# Minibinder variants against UPF0250 protein Galf_2081

The target is UPF0250 protein Galf_2081, from Betaproteobacteria.

Target sequence: MNTTPQMPVIPESESLVEYPSDFPLKIFGLQHPELAQCVLEVVTRHAPDFEAASMEMRASKTAKYISLTCTIRATSRKQLDAVYQDLVDHPLVKMVL

Starting binder sequence: HLSEKEKIYLRIQSAMVVTLPYNLLKEAEKYPTKEARERFIKEVLKGVKEPHPEPAYEPHFTEKGVEEIVEKTLKLVDEELKKRAAQ

This is the structural model for those sequences.
Amino acid sequence: MNTTPQMPVIPESESLVEYPSDFPLKIFGLQHPELAQCVLEVVTRHAPDFEAASMEMRASKTAKYISLTCTIRATSRKQLDAVYQDLVDHPLVKMVL
Amino acid sequence: HLSEKEKIYLRIQSAMVVTLPYNLLKEAEKYPTKEARERFIKEVLKGVKEPHPEPAYEPHFTEKGVEEIVEKTLKLVDEELKKRAAQ
């Protein structure tokens, strides 16, 4: 029984993206030791040229959330939709920008 | 014709309205009322704002920006719940 909704990315914002381009994904999730690794696995599956060492990490002052920035080489709308969907499917991820 | 700031604004808003309904629907039973869902949205946005000092993102975390995200998110959740009830 799937509780995961398939929500479309709103087309207007994605129609403004030119391809290829460097696209900064900002992933906000609960502070958990496995979050960065899970995010890295999703991102590299969709952007195999992503360098893990380039991932930026920032913790909130309250330490409840962690912010990861993965700048990927975006090649298509389908790629961006797929990476967003896989990220939001993860239980630890609360927001993707 | 949109400026670069307007493009960034719309892209960020779009990403937020994908993620927030998803989290509410994953735990729909915890958020049975519109008021509970609105509270969750505002709490998540507050928790996200702290690690996000970029001025380009600030308009989404103003009172007006939060209200727009809340409205769009609640509408999407309501539409999805109606679909589920009709099935």

Every verdict on binding here, like every structure, comes from prediction rather than measurement.

## Binder helix 2 and its neighbors

Q: What do V44->I/V48->A/P51->V, all in helix 2, do to the starting binder?

A: They are predicted to improve binding, and this mutant becomes the current lead. The start has no reliable placement on the target. Now I44 rests against target Y65 and K94, A48 against target F28, and V51 against target F28, R58, A59, S60 and S67. Removing proline may steady the helix, but no single change can be credited.

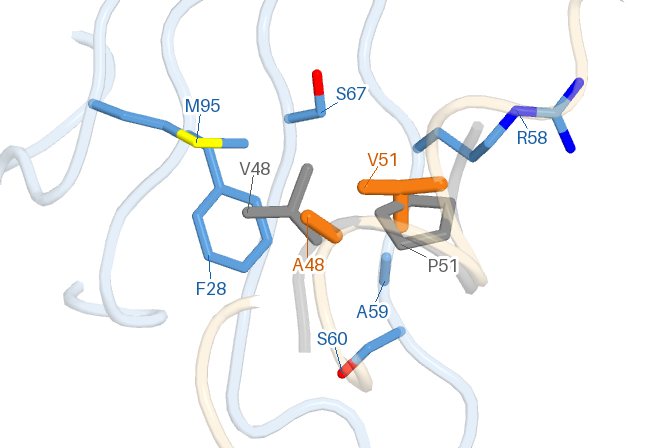
P51->V/V48->A near target F28, R58 and S67, with old side chains gray, new ones orange and target residues blue. Here and below, any dashes link polar atoms that lie close in one sampled model; only those that persist from model to model count as bonds in the text.

Q: How does R11->Q/S14->E/Y57->D, in helices 1 and 3, fare?

A: It scores below the current lead and is set aside. Binder R11 lay against target F23, Y57 met target K26 and L97, and S14 grazed target P11. The mutant cannot be placed with confidence. Lost packing or added negative charge could be responsible.

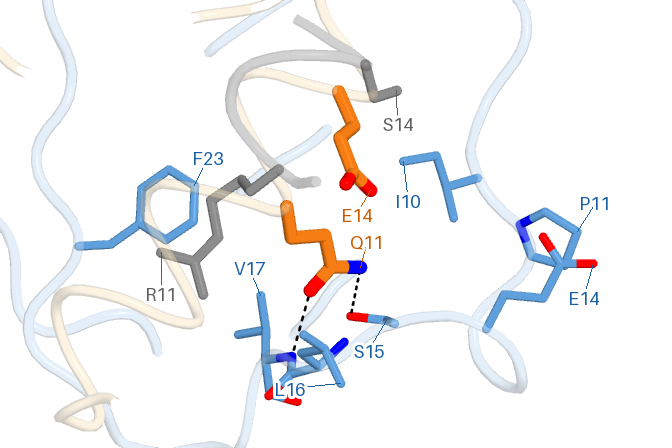
R11->Q/S14->E near target P11, V17 and F23.

Q: What about K7->R/I44->E/E50->Y, in helices 1 and 2?

A: The calculation strongly disfavors them. Binder K7 touched target L16, I44 touched target Y65 and K94, and E50 hydrogen-bonded to the target K61 backbone. No dependable complex remains. A charge at the hydrophobic position 44 is a plausible but unisolated cause.

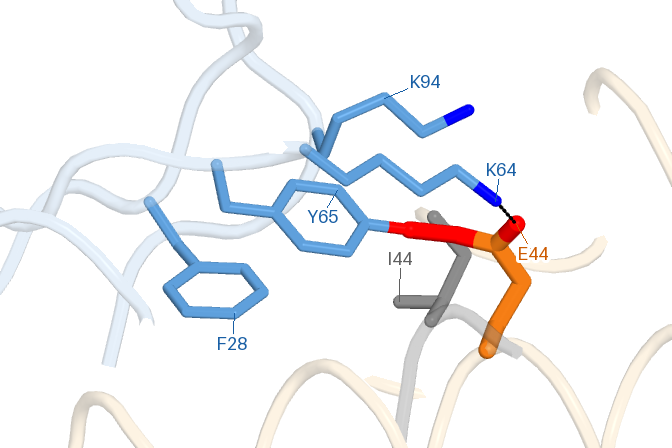
I44->E among target F28, K64, Y65 and K94.

Q: Does P53->L, in the loop after helix 2, matter?

A: It is predicted to be neutral, so proline stays. Proline contacts target R58, whereas leucine contacts target K26. Binder L24 gains target M95 while binder H52 loses target F28, and such exchanges may cancel out.

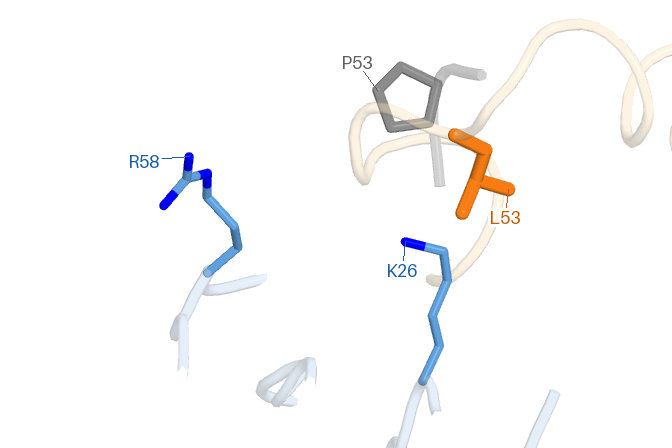
P53->L beside target K26 and R58.

Q: What follows from R11->K/A48->I/E54->D, in helix 1, helix 2 and the following loop?

A: The mutant scores level with the current lead and is not kept. The binder shifts, yet K11 still meets target F23, and I48 keeps target F28 while adding M95. The shorter D54 loses the salt bridge to target K26. Position 48 apparently has room for more than alanine.

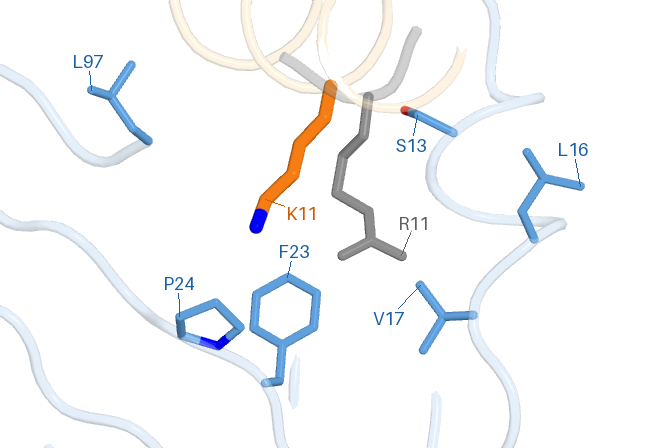
R11->K near target F23, P24 and L97.

## The target-facing side of binder helix 1

Q: How does S14->M/N23->V, in helix 1, compare?

A: It is predicted to strengthen binding greatly and becomes the current lead. Where serine only brushed target P11, M14 reaches target I10 and Y84. Binder position 23 moves from target V88 and M95 to K94 as the binder resettles, and binder V18 gains target M7. Both changes replace polar groups, which probably suits this largely nonpolar surface.

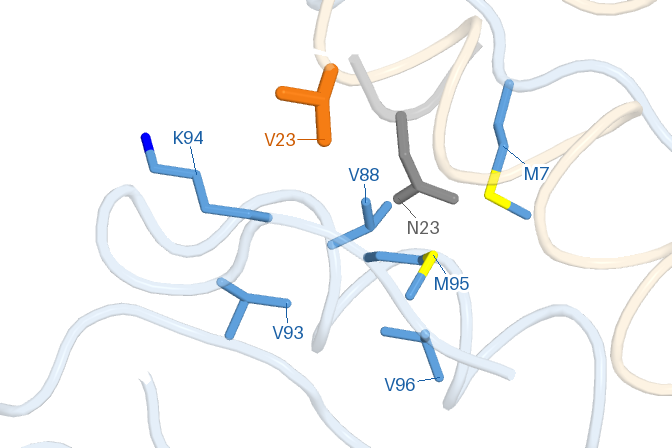
N23->V near target V88, K94 and M95.

Q: What happens with A15->L, in the same helix?

A: The change is predicted to be strongly deleterious, and alanine stays. Leucine keeps target M95 and adds L97, but binder V18, Y22 and V23 lose target P8, Q6 and K94, respectively. The extra bulk may lever the rest of the helix out of position.

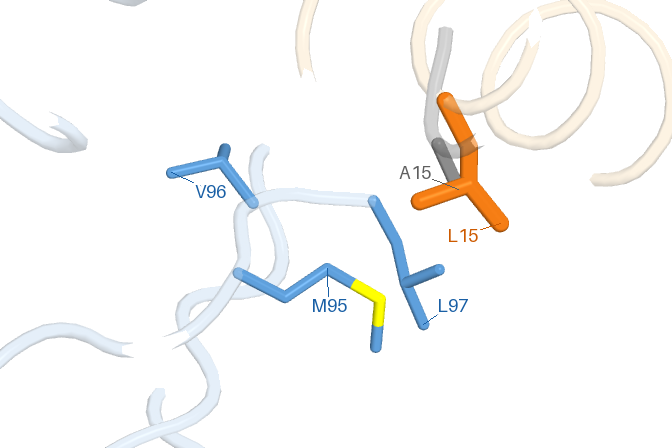
A15->L beside target M95, V96 and L97.

## The target's strands and their surroundings

Q: What is the effect of E43->W/I44->T in helix 2?

A: The pair is predicted to impair binding and is dropped. W43 still touches target Y65 but gives up glutamate's hydrogen bond to it and the salt bridge to target K64. T44 hydrogen-bonds to target Y65, yet of isoleucine's packing against target F28, Y65, K94 and M95, only M95 remains. Either loss could matter.

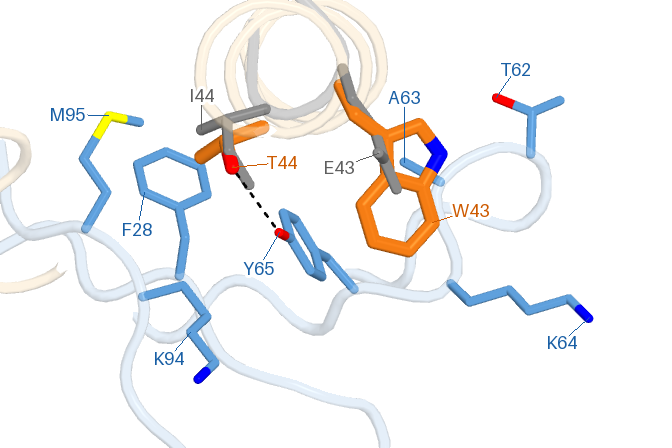
E43->W/I44->T near target F28, K64, Y65 and M95.

Q: Where does R11->L/L20->F, in helix 1, rank?

A: It scores far below the current lead. L11 touches target F23, Y84 and L97 but cannot make arginine's hydrogen bond to the target P24 backbone. F20 meets target M95 as leucine did, while binder T19 loses its packing against target V96. The missing hydrogen bond or crowding by the ring may be the cost.

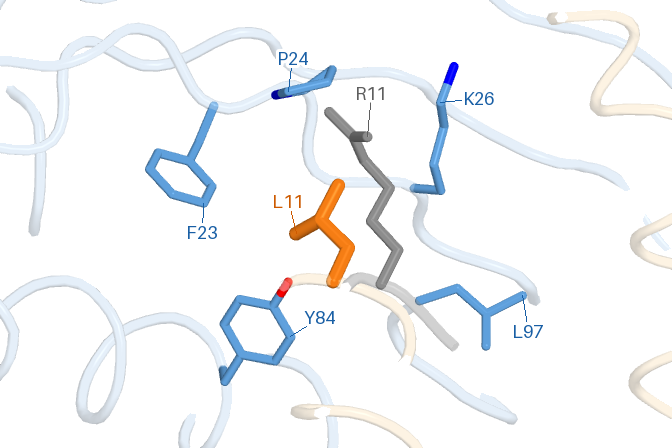
R11->L among target F23, P24, Y84 and L97.

Q: And T19->W/H52->Q, in helix 1 and the loop after helix 2?

A: Predicted binding weakens sharply, so neither is kept. Tryptophan adds target L87 and V93 to threonine's contacts but forfeits the hydrogen bond to the target V96 backbone. Histidine lay against target K26 and L97 and bonded to S67, whereas glutamine only skims L97. A broader contact seems not to make up for these losses.

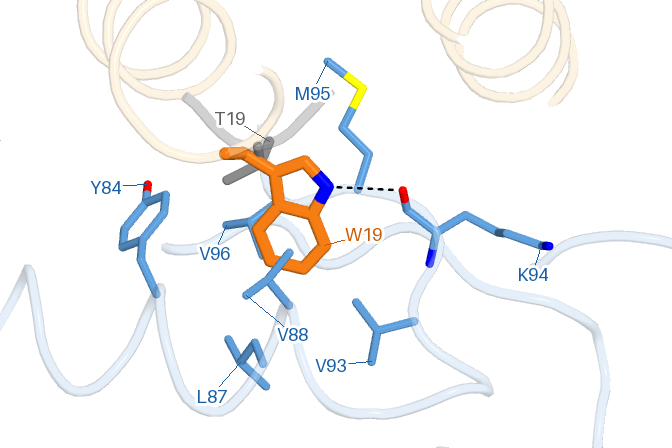
T19->W near target L87, V88, M95 and V96.

Q: What does binder K26->G, late in helix 1, do?

A: It is disfavored by the calculation. Lysine lay against target P5 and D89, glycine makes no lasting contact, and binder Y22 loses target Q6. A long, positive side chain probably suits this spot near an acidic residue, and glycine may also loosen the helix.

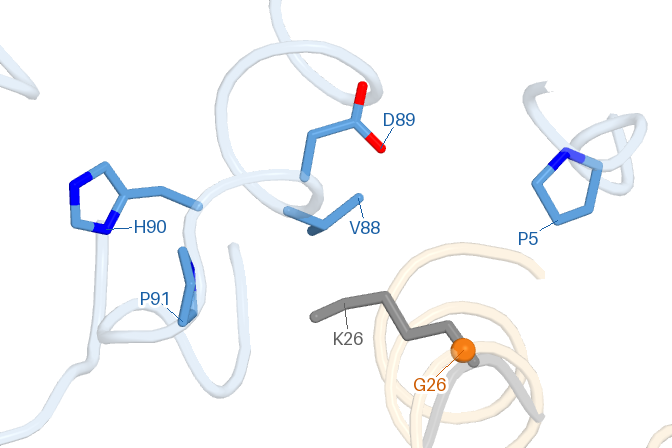
Binder K26->G near target P5, V88 and D89.

Q: How does Y57->F, in helix 3, fare?

A: Predicted binding is about the same, and tyrosine stays. Both rings sit against target K26 and L97, suggesting that the hydroxyl contributes little.

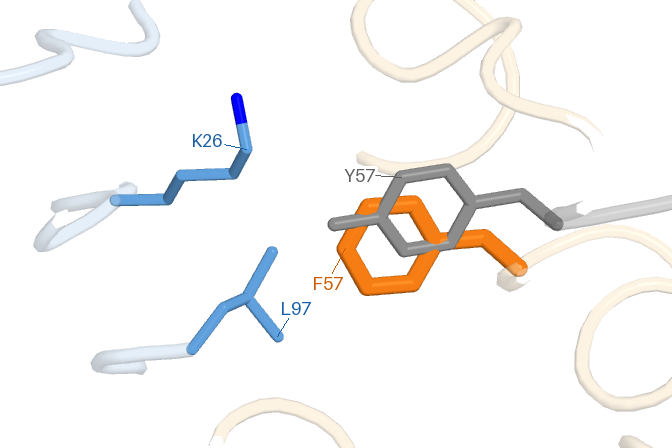
Y57->F beside target K26 and L97.

Q: What comes of V51->E, at the end of helix 2?

A: It is predicted to be beneficial and joins the current lead. Valine covered target F28, R58, A59, S60 and S67. Glutamate still touches R58, hydrogen-bonds to S67 and forms a salt bridge with target K26. An acid plausibly complements this basic patch, although helix 1 contacts also rearrange.

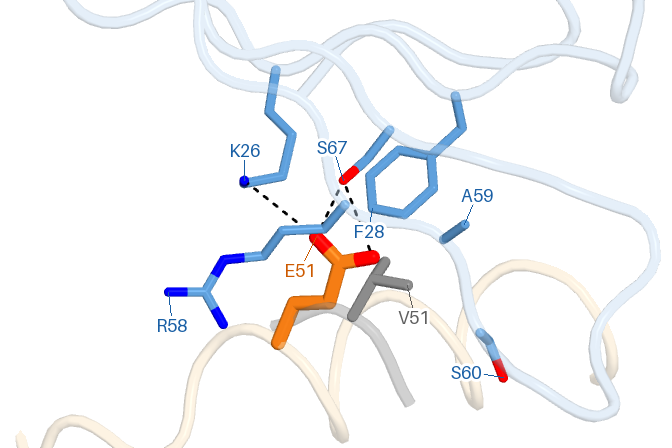
V51->E near target K26, R58 and S67.

## Binder helix 1 along the target's loops

Q: How does the calculation treat L25->K/F40->M, in helices 1 and 2?

A: It strongly disfavors the pair. Binder L25 rested on target P5 and binder F40 on target K94, and the mutant has no trustworthy bound arrangement. Either the new charge or the missing aromatic ring might disturb packing, at the interface or within the binder.

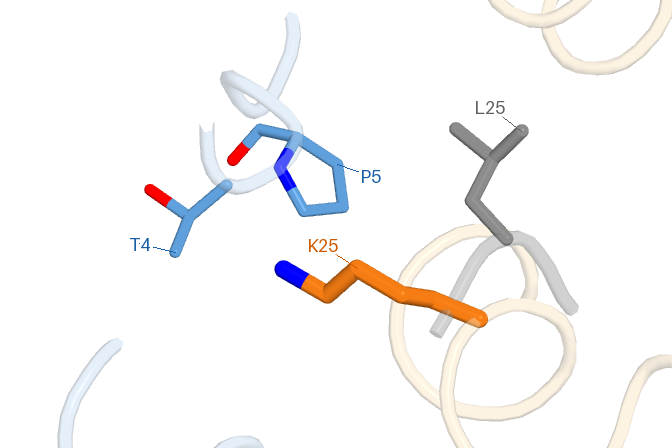
L25->K laid onto the current lead's pose, near target T4 and P5.

Q: What about L10->F/K26->Q, toward opposite ends of binder helix 1?

A: This mutant is predicted to weaken binding and is set aside. F10 keeps target V17 and F23 and trades R77 for I10 and L80. Lysine hydrogen-bonded to the backbone of target V88 and D89, which glutamine hardly reaches. Together with the glycine mutant, this suggests a preference for lysine, though F10 may share the cost.

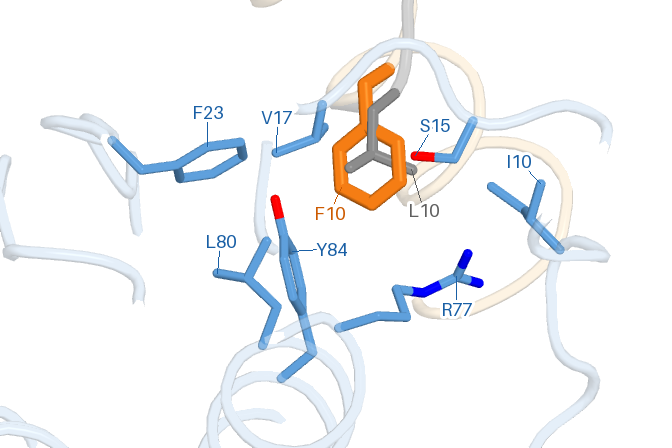
L10->F among target I10, V17, F23, R77 and L80.

Q: Where does binder V17->I/V23->Q/E51->V, in helices 1 and 2, stand?

A: It scores far below the current lead. The binder shifts, and I17 loses valine's contacts with target P8 and I10. Q23 leaves target K94 for M7, V88, M95 and V96, bonding to the V96 backbone. V51 regains its earlier packing but has no salt bridge to target K26. The separate effects cannot be untangled.

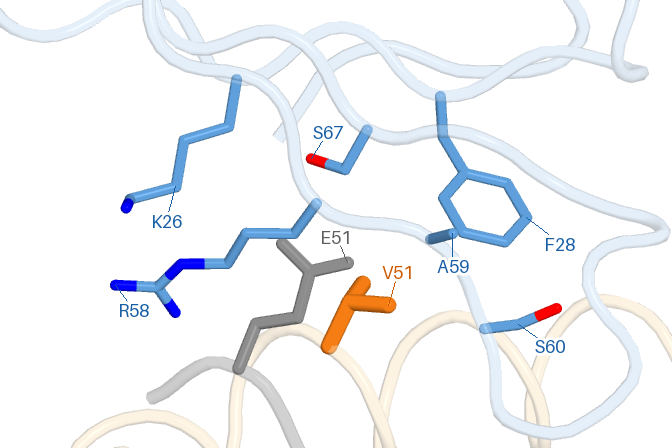
E51->V near target K26, F28, R58 and S67.

Q: What does V23->N, restoring the starting residue in helix 1, do alone?

A: It is predicted to impair binding severely, so valine stays. Asparagine keeps target K94 and even adds a hydrogen bond to the target V93 backbone, while binder K7 loses target D22 and F23. The local contacts do not explain the drop. Asparagine may be costly to bury or may destabilize the helix.

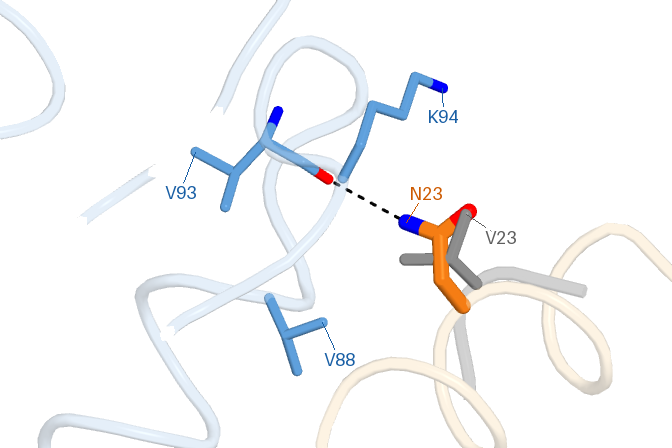
V23->N beside target V88, V93 and K94.

Q: What is the effect of P21->A, within helix 1?

A: The calculation favors it, and the mutant becomes the current lead. Neither residue makes a lasting target contact, so the effect is probably indirect. Alanine restores a backbone NH and may allow a more regular helix. The binder shifts, bringing its K7 and L10 onto target L16 and its R11 onto target V17.

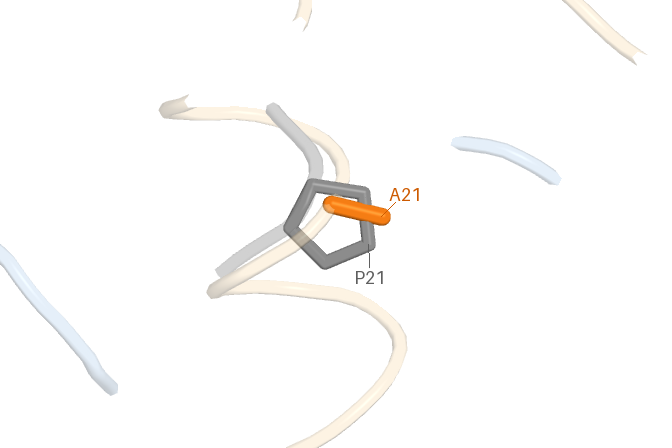
P21->A, with no target residue close enough to draw.

Q: How does R11->W/G47->N/Y57->W, across helices 1, 2 and 3, compare?

A: It is predicted to be highly deleterious and is not kept. Binder R11 met target V17 and F23, G47 grazed target F28 and Y65, and Y57 met target K26 and L97. The mutant has no convincing placement. All three residues grow, so crowding is a possible cause.

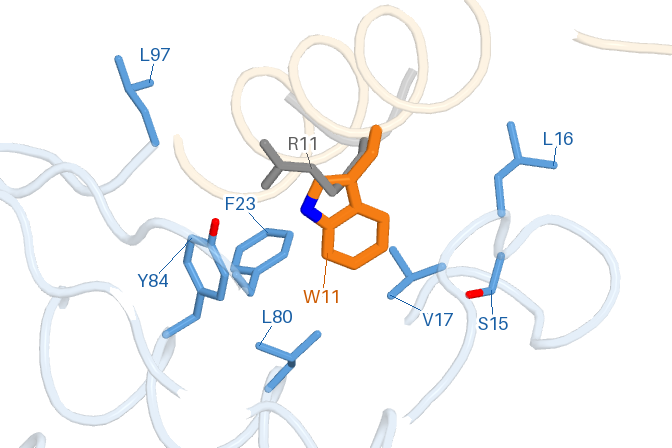
R11->W near target V17, F23, Y84 and L97.

## The whole interface

The best design overall scores far above the start and carries S14->M/P21->A/N23->V/V44->I/V48->A/P51->E.

Final binder sequence: HLSEKEKIYLRIQMAMVVTLAYVLLKEAEKYPTKEARERFIKEILKGAKEEHPEPAYEPHFTEKGVEEIVEKTLKLVDEELKKRAAQ

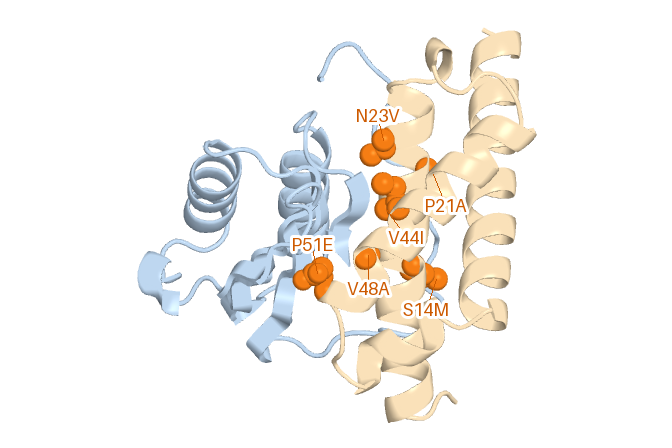
The final complex, with the target pale blue, the binder pale orange and side chains that differ from the start as orange spheres.

The predictions favor a binder that covers target I10, V88, M95 and L97 with a mostly nonpolar helix face. On helix 1, that means methionine at 14, a small residue at 15, and threonine at 19, which bonds to the target V96 backbone. Single changes support valine over asparagine at 23 and alanine over proline at 21. On helix 2, hydrophobic I44 and A48 cover the region around target F28, while an aromatic ring at binder 57, tyrosine or phenylalanine, lies against target K26 and L97.

Around this core, the predictions favor complementary polar groups. These include arginine or lysine at binder 11, lysine at binder 26 near target V88 and D89, glutamate at 43 facing target K64, and histidine at 52 bonding to target S67. The evidence for 11, 43 and 52 comes only from combined changes. Glutamate is favored at binder 51, although in the final model it touches only target S60, and binder E54 supplies the salt bridge to target K26.

The calculation disfavors leucine at binder 15 and glycine at 26. Combined changes also argue against large aromatics at 11, 19 or 20 and polar residues at 44. Several mutants gain contacts at the changed position yet score lower, so the predictions appear to favor side chains that fit while preserving the rest of the interface.